Mutations in a minibinder against a Dietzia timorensis ASCH domain

The target was the ASCH domain-containing protein from Dietzia timorensis.

Target sequence: MDDLPVVEFALPGPLREKLVAGIVAGDKTTTSSLYEEWRRDREPLPPVGRREVVVDSAGVGICITETVRISTCRLADITLSHAVGEGEGFTNVAAWRSAHEGFWNSAEFRASVGEPQLRIDDDTLIVCEEFRLVSLLSP

Starting binder: MARFKNAEDMTPEERAEYRREYEALQADHARRMREASSGAERRAADRRFRKLLMALVLFVGLFLDR

Folding the sequences together gives this model.
């Protein structure tokens, strides 16, 4: 327990509180990244079975998640279940795609990966991670 | 219900708040890069930065579309 890695989805503040609440409620069970990020870093994808501690804005452990599925699929093949599982209020894949394409095409993202010419299209590979809440932690 | 909103649709106040949050994220990332003692730690910091950046950008877009 005490040696589990911490996972963060935002800096401390209202956004972190919203995302943590979504995880505790079971509304957030998925997250997305570009496969190219992992390939460039020569990093293995997250392993199924990995447990992480989710912390609140004070750094206090709130819950433990476990990765239950890791897959790589085309952007065009993202499922509604994955989109809904982001816990961001998406109710259709088109909305999910529009938001994520906006981010992956942003100057901020392109600068962070050093890829000003990165192309995002139907064949772009997405790492789809699904996780579940496995325990709540007491304060 | 969620729609991505670009910067042209933001009020001056929303743009200022986004800029402050982005600068905070950049400062946090810079500190972690300075503290990192290995390539693995640097790559982990970079992945964290991109994940947190995604959450910020999507949050602004989803919030503004509601």
């Amino acid at each position: 327990m005490d040696d589990l890695p911490v996972v963060e989805f935002a800096l401390p503040g209202p956004l972190r509180e919203k995302l943590v609440a979504g995880i505790v409620a079971g509304d957030k069970t998925t997250t997305s990244s570009l496969y190219e990020e992992w390939r460039r870093d020569r990093e293995p994808l997250p392993p199924v079975g990995r447990r992480e501690v989710v912390v609140d804005s004070a750094g206090v452990g709130i819950c433990i998640t476990e990765t239950v599925r890791i897959s790589t699929c085309r952007l065009a093949d993202i499922t509604l279940s994955h989109a809904v599982g982001e816990g961001e209020g998406f109710t259709n894949v088109a909305a999910w795609r529009s938001a994520h394409e906006g981010f992956w095409n942003s100057a901020e993202f392109r600068a962070s990966v050093g890829e000003p010419q990165l192309r995002i299209d139907d064949d772009t590979l997405i790492v789809c991670e699904e996780f579940r809440l496995v325990s709540l932690l007491s304060p | 219900m969620a729609r991505f909103k670009n910067a042209e649709d933001m009020t001056p106040e929303e743009r200022a708040e986004y800029r402050r949050e982005y600068e905070a994220l950049q400062a946090d990332h810079a500190r972690r890069m300075r503290e990192a003692s290995s390539g693995a730690e640097r790559r982990a910091a970079d992945r964290r930065f991109r994940k947190l950046l995604m959450a910020l950008v999507l949050f602004v877009g989803l919030f503004l579309d509601r």

All structures and changes in binding were computed, and none was measured in the laboratory.

Mutant 1. A40R changed a helix 2 alanine that had no stable contact with the target. This mutation in the binder was predicted to leave binding about as it was. R40 formed a salt bridge with target E43, but binder R47 stopped resting against that glutamate, so the gain may have been only an exchange. The starting design remained the parent sequence.

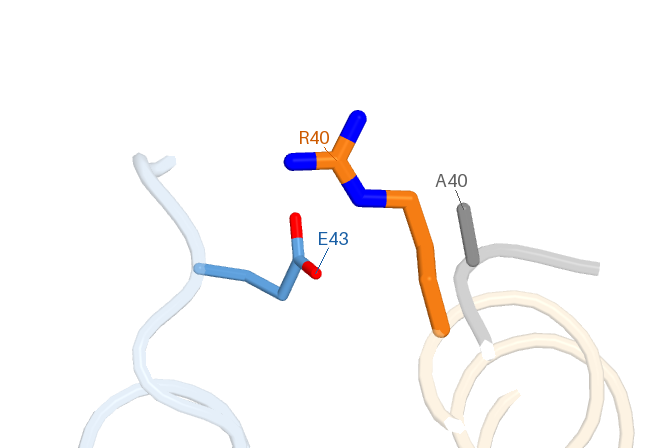
A40R beside target E43, with the old side chain in gray, the new one in orange and the target in blue. In every panel, a dashed line is a polar contact in that particular model; the text follows the consensus of the predictions, so the two can differ.

Mutant 2. L25Q replaced a helix 1 leucine that lay against target L11. With L25Q, the predicted affinity fell sharply, and the mutation was dropped. Q25 still reached L11, but the binder shifted, its F4 moving from target A99 and G102 to K18. A polar amide probably supported the original arrangement less well than a hydrophobic leucine.

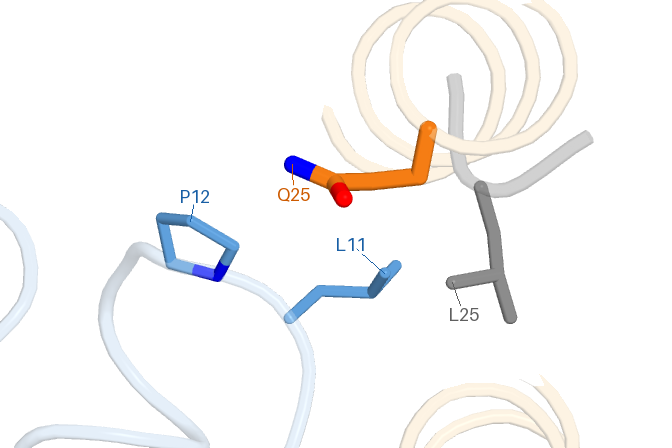
L25Q with target L11 and P12.

Mutant 3. A55E+L58F changed two helix 2 residues: A55 grazed target F9, L15 and L19, and L58 rested on target A99 and H100. This binder was expected to bind more avidly than the parent sequence, and replaced it. E55 hydrogen-bonded to the target backbone at A10 and packed against L19, while F58 kept the leucine's partners and added target E88 and F90. Both larger side chains plausibly filled unused space, though this mutant could not separate their effects.

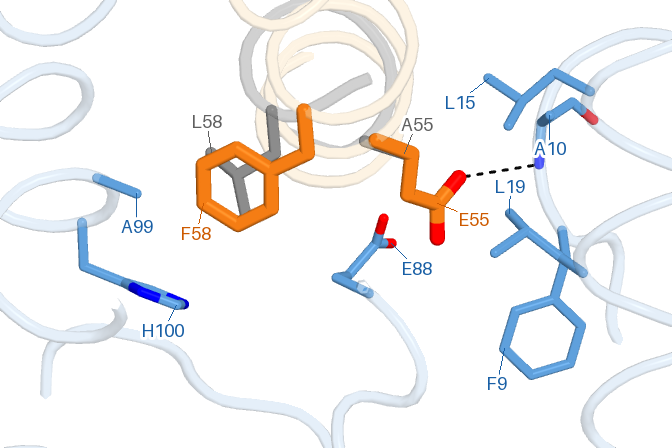
A55E+L58F among target F9, A10, L15, L19, E88, A99 and H100.

Mutant 4. L52I altered a helix 2 leucine in contact with target A10 and L11. Modelled binding improved, and I52 joined the parent sequence. The isoleucine touched the same two residues, while binder Y22 gained a hydrogen bond to target E108 and binder L53 settled against that glutamate. Branching nearer the backbone may have adjusted how the helix sat, but the local contacts did not explain the gain.

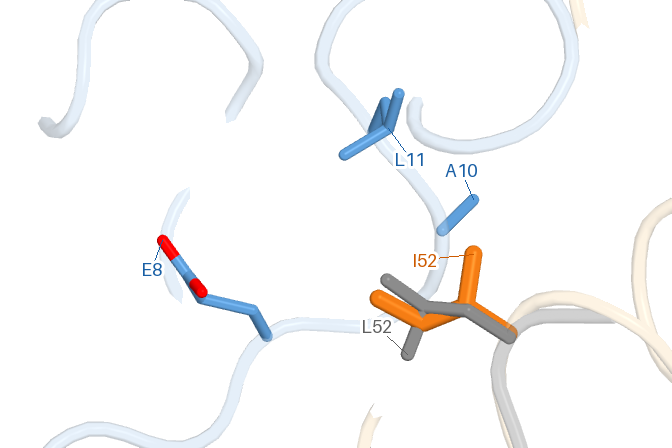
L52I with target E8, A10 and L11.

Mutant 5. R66T replaced the binder's last residue, which touched target N105 and lay near the like charge of target R110. When the binder took on R66T, its predicted engagement was preserved, and the parent sequence stayed. T66 kept the N105 contact without the positive charge, suggesting that repulsion at this chain end had cost little.

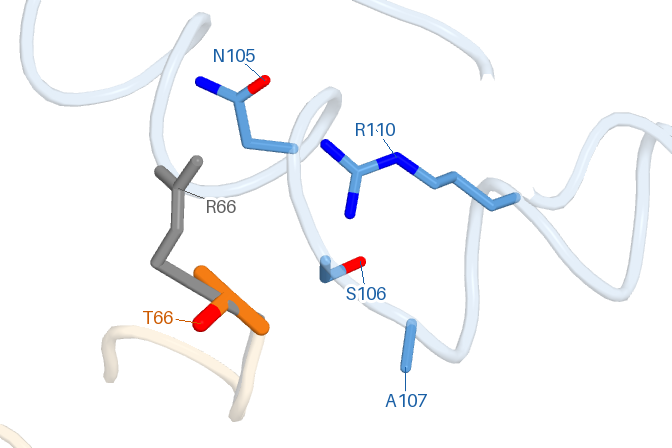
R66T near target N105, S106, A107 and R110.

Mutant 6. Y22K+R66M changed the same arginine beside target N105, together with a helix 1 tyrosine that packed against target E108 and hydrogen-bonded to it. The pair weakened computed binding and was not kept. K22 formed a salt bridge with E108, and M66 still touched N105. Since position 66 had tolerated threonine, losing the tyrosine was the likelier cause: a flexible charge pair may not have made up for the ring's packing.

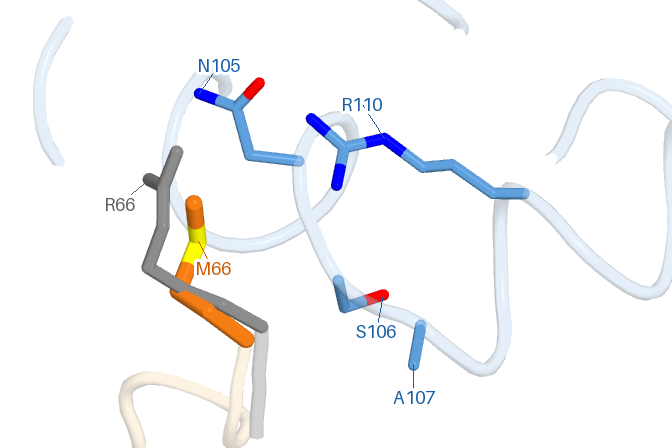
R66M near target N105, S106, A107 and R110.

Mutant 7. K51G+E55N altered two helix 2 residues that hydrogen-bonded to the target backbone, K51 at E8 and E55 at A10, and also touched target F9 and L19, respectively. With both mutations, the predicted affinity fell steeply, and the parent sequence stood. G51 made no lasting contact, whereas N55 retained the A10 bond and the L19 contact. Glycine may have destabilized the helix, or the charge at position 55 may have mattered.

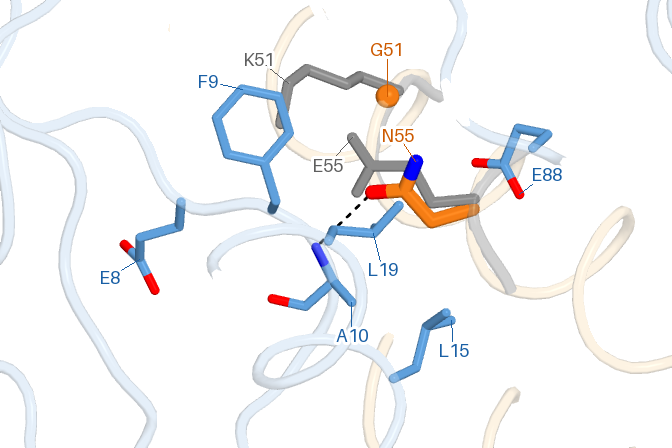
K51G+E55N with target E8, F9, A10, L15, L19 and E88.

Mutant 8. K51L+F58N replaced the lysine at target E8 and F9 and the phenylalanine lying among target E88, F90, A99 and H100. This binder was expected to bind far less avidly than the parent sequence and was set aside. L51 only brushed the target, and N58 traded the ring's broad packing for a hydrogen bond to E88. A small polar residue probably left that site underfilled, although F58N was not tested alone.

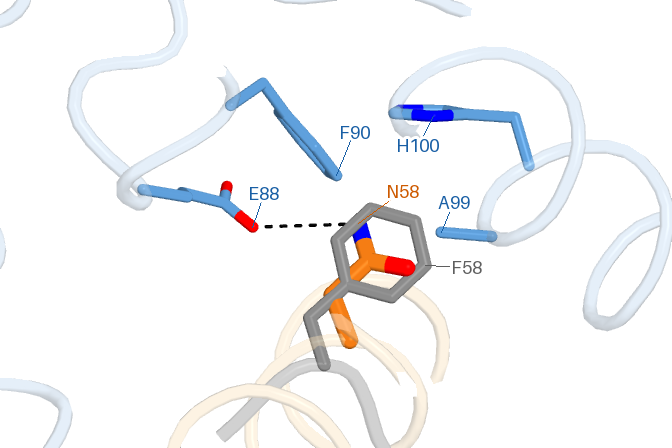
F58N with target E88, F90, A99 and H100.

Mutant 9. K51R+I52L changed the lysine at target E8 and F9 and restored the original leucine against target A10 and L11. Predicted binding held, and the parent sequence was unchanged. R51 kept the backbone hydrogen bond but not the F9 contact, and L52 had the same partners as isoleucine. The contacts did not show why reversing L52I cost nothing here, so isoleucine's advantage may have depended on its neighbors.

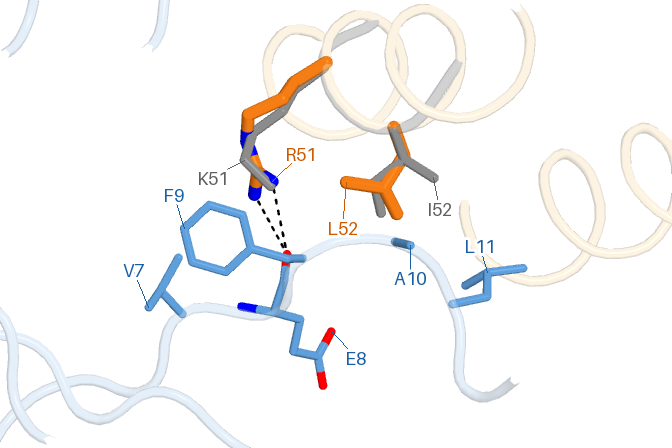
K51R+I52L alongside target V7 through L11.

Mutant 10. K51Y put an aromatic ring in place of the lysine that bonded to the backbone of target E8 and leaned on F9. Engagement with the target was predicted to be preserved, and the mutation was not adopted. Y51 only skimmed target F9, K28 and T31. Binder R48 took over the E8 backbone bond, and binder E55 exchanged its bond to target A10 for a salt bridge with K28, rearrangements that may have compensated.

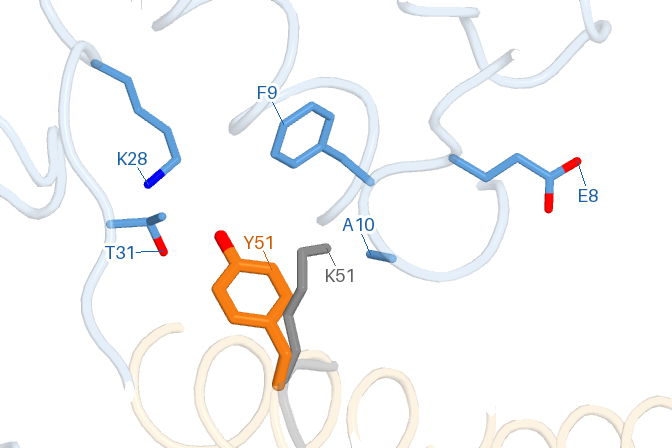
K51Y with target E8, F9, A10, K28 and T31.

Mutant 11. R47M+F49Q changed two helix 2 residues: R47 lay on target W38 and formed a salt bridge with D41, while F49 lightly touched target E108 and S112. The mutations greatly weakened predicted binding and were discarded. M47 packed against target W38 and E43 but could form no salt bridge, and Q49 had no steady partner. Losing a positive charge beside this acidic patch may have hurt, as may losing a ring that could have supported the binder's fold.

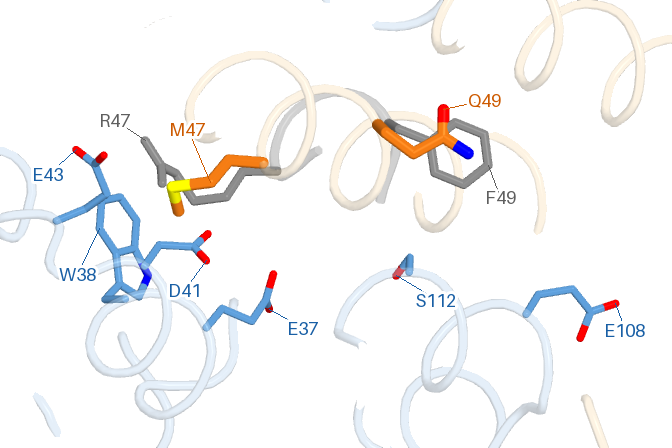
R47M+F49Q with target E37, W38, D41, E43, E108 and S112.

Mutant 12. K51R, this time alone, replaced the lysine contacting target E8 and F9. The computed affinity stayed about where it was, and the parent sequence kept its lysine. R51 again held the E8 backbone bond without packing against F9, consistent with one long, positive hydrogen-bond donor standing in for another.

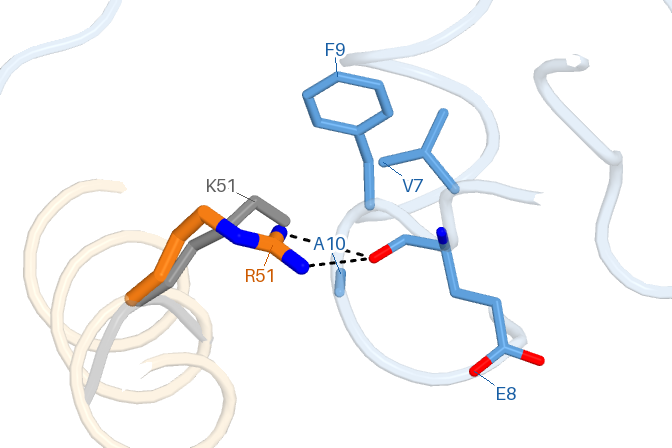
K51R alongside target V7, E8, F9 and A10.

Mutant 13. R48K+K51V changed two helix 2 residues that met target E8, R48 through a salt bridge and K51 through its backbone. This binder was expected to bind about as avidly as the parent sequence, which was retained. K48 scarcely reached E8, and V51 had no persistent contact. Both original interactions therefore seemed dispensable, pointing to E55N or glycine itself in mutant 7, and to F58N in mutant 8.

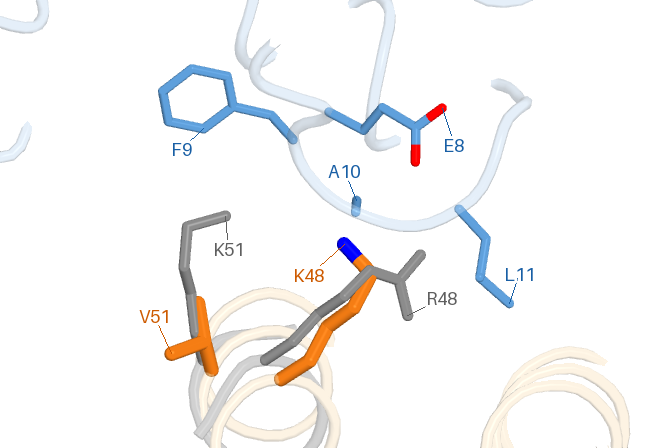
R48K+K51V with target E8, F9, A10 and L11.

Mutant 14. L25A+F59W shortened the helix 1 leucine on target L11 and enlarged the helix 2 phenylalanine on target L15 and K18. Modelled binding worsened, and neither mutation was carried forward. A25 hardly reached L11, while W59 lay on target P14 and L15, leaving K18. Given the result of L25Q, removing the leucine was a plausible cause, but the bulkier ring could also have contributed.

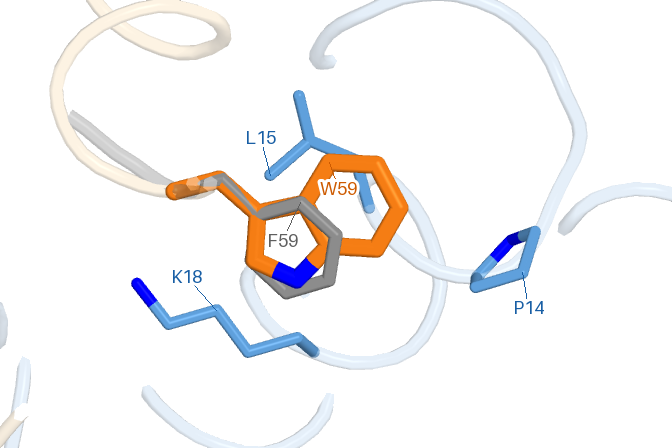
F59W with target P14, L15 and K18.

Mutant 15. F4K+L53K replaced a loop phenylalanine on target A99 and a helix 2 leucine on target F103 and E108. Once the binder took on both lysines, its predicted engagement was severely impaired, so the parent sequence stayed. K4 only grazed target F90, while K53 remained on F103 and formed a salt bridge with E108. That bridge probably could not repay the loss of hydrophobic packing or the cost of partly burying a charge; neither mutation was isolated.

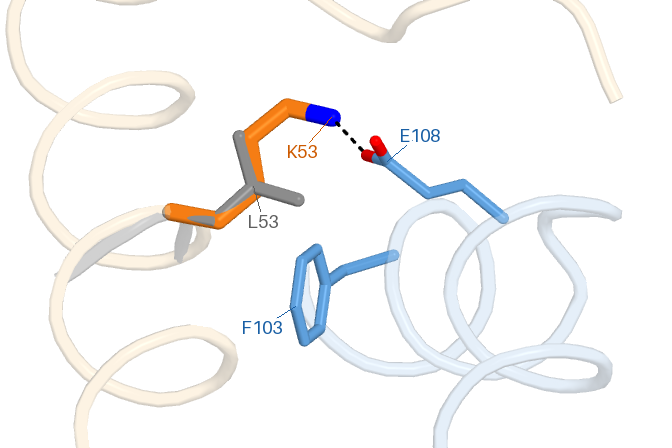
L53K with target F103 and E108.

Mutant 16. E55A restored alanine in place of the glutamate that bonded to the backbone of target A10 and touched L19. This reversion in the binder greatly weakened predicted binding and was rejected. A55 made only glancing contact with target F9, L15 and L19, and hydrogen bonds from binder R50 to target S112 and binder K51 to target E8 were lost. Glutamate's reach and charge probably mattered beyond the A10 bond, which mutant 7 had kept and mutant 10 had lost.

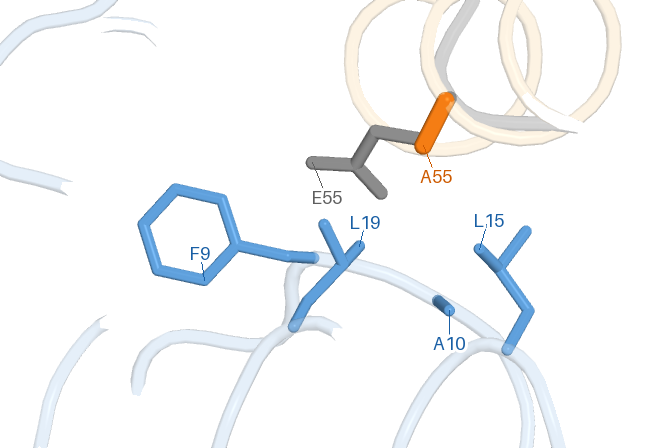
E55A with target F9, A10, L15 and L19.

The best design was mutant 4, carrying A55E+L58F+L52I. It was predicted to bind far better than the starting design, and its interface was modelled with confidence.

Final binder: MARFKNAEDMTPEERAEYRREYEALQADHARRMREASSGAERRAADRRFRKILMELVFFVGLFLDR

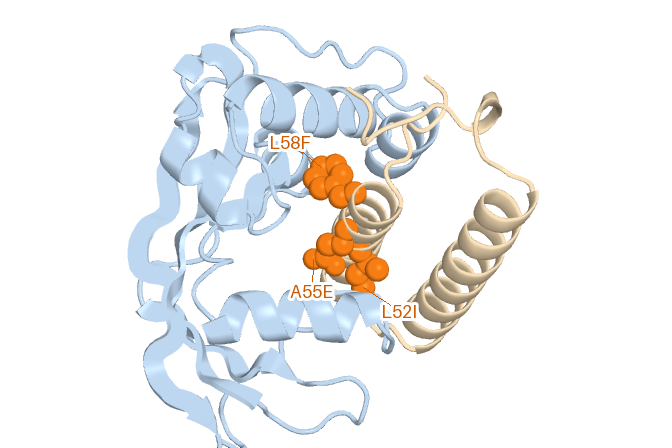
The final complex, with the target in pale blue, the binder in pale orange and the side chains that differ from the start as orange spheres.

The predictions favored an interface carried by binder helix 2. The clearest preference there was for glutamate at position 55, facing target A10 and L19. Phenylalanine at 58 appeared to suit the site formed by target E88, F90, A99 and H100, though it was only changed in pairs. Isoleucine at 52, on target A10 and L11, was favored over leucine, except alongside K51R. In helix 1, the predictions favored leucine at 25 near target L11 and, less certainly, tyrosine at 22 against target E108.

Paired mutations also argued tentatively for keeping arginine at binder position 47, beside target W38 and D41, and hydrophobic residues at 4, 49 and 53. Binder R50 made extensive contacts but was never varied. Positions 40, 48, 51 and 66 accepted substitutions without predicted gain. The changes to avoid were shortening binder E55, possibly placing glycine in helix 2, and exchanging the binder's large hydrophobic residues for polar or charged ones, even where the model offered a new hydrogen bond or salt bridge in return.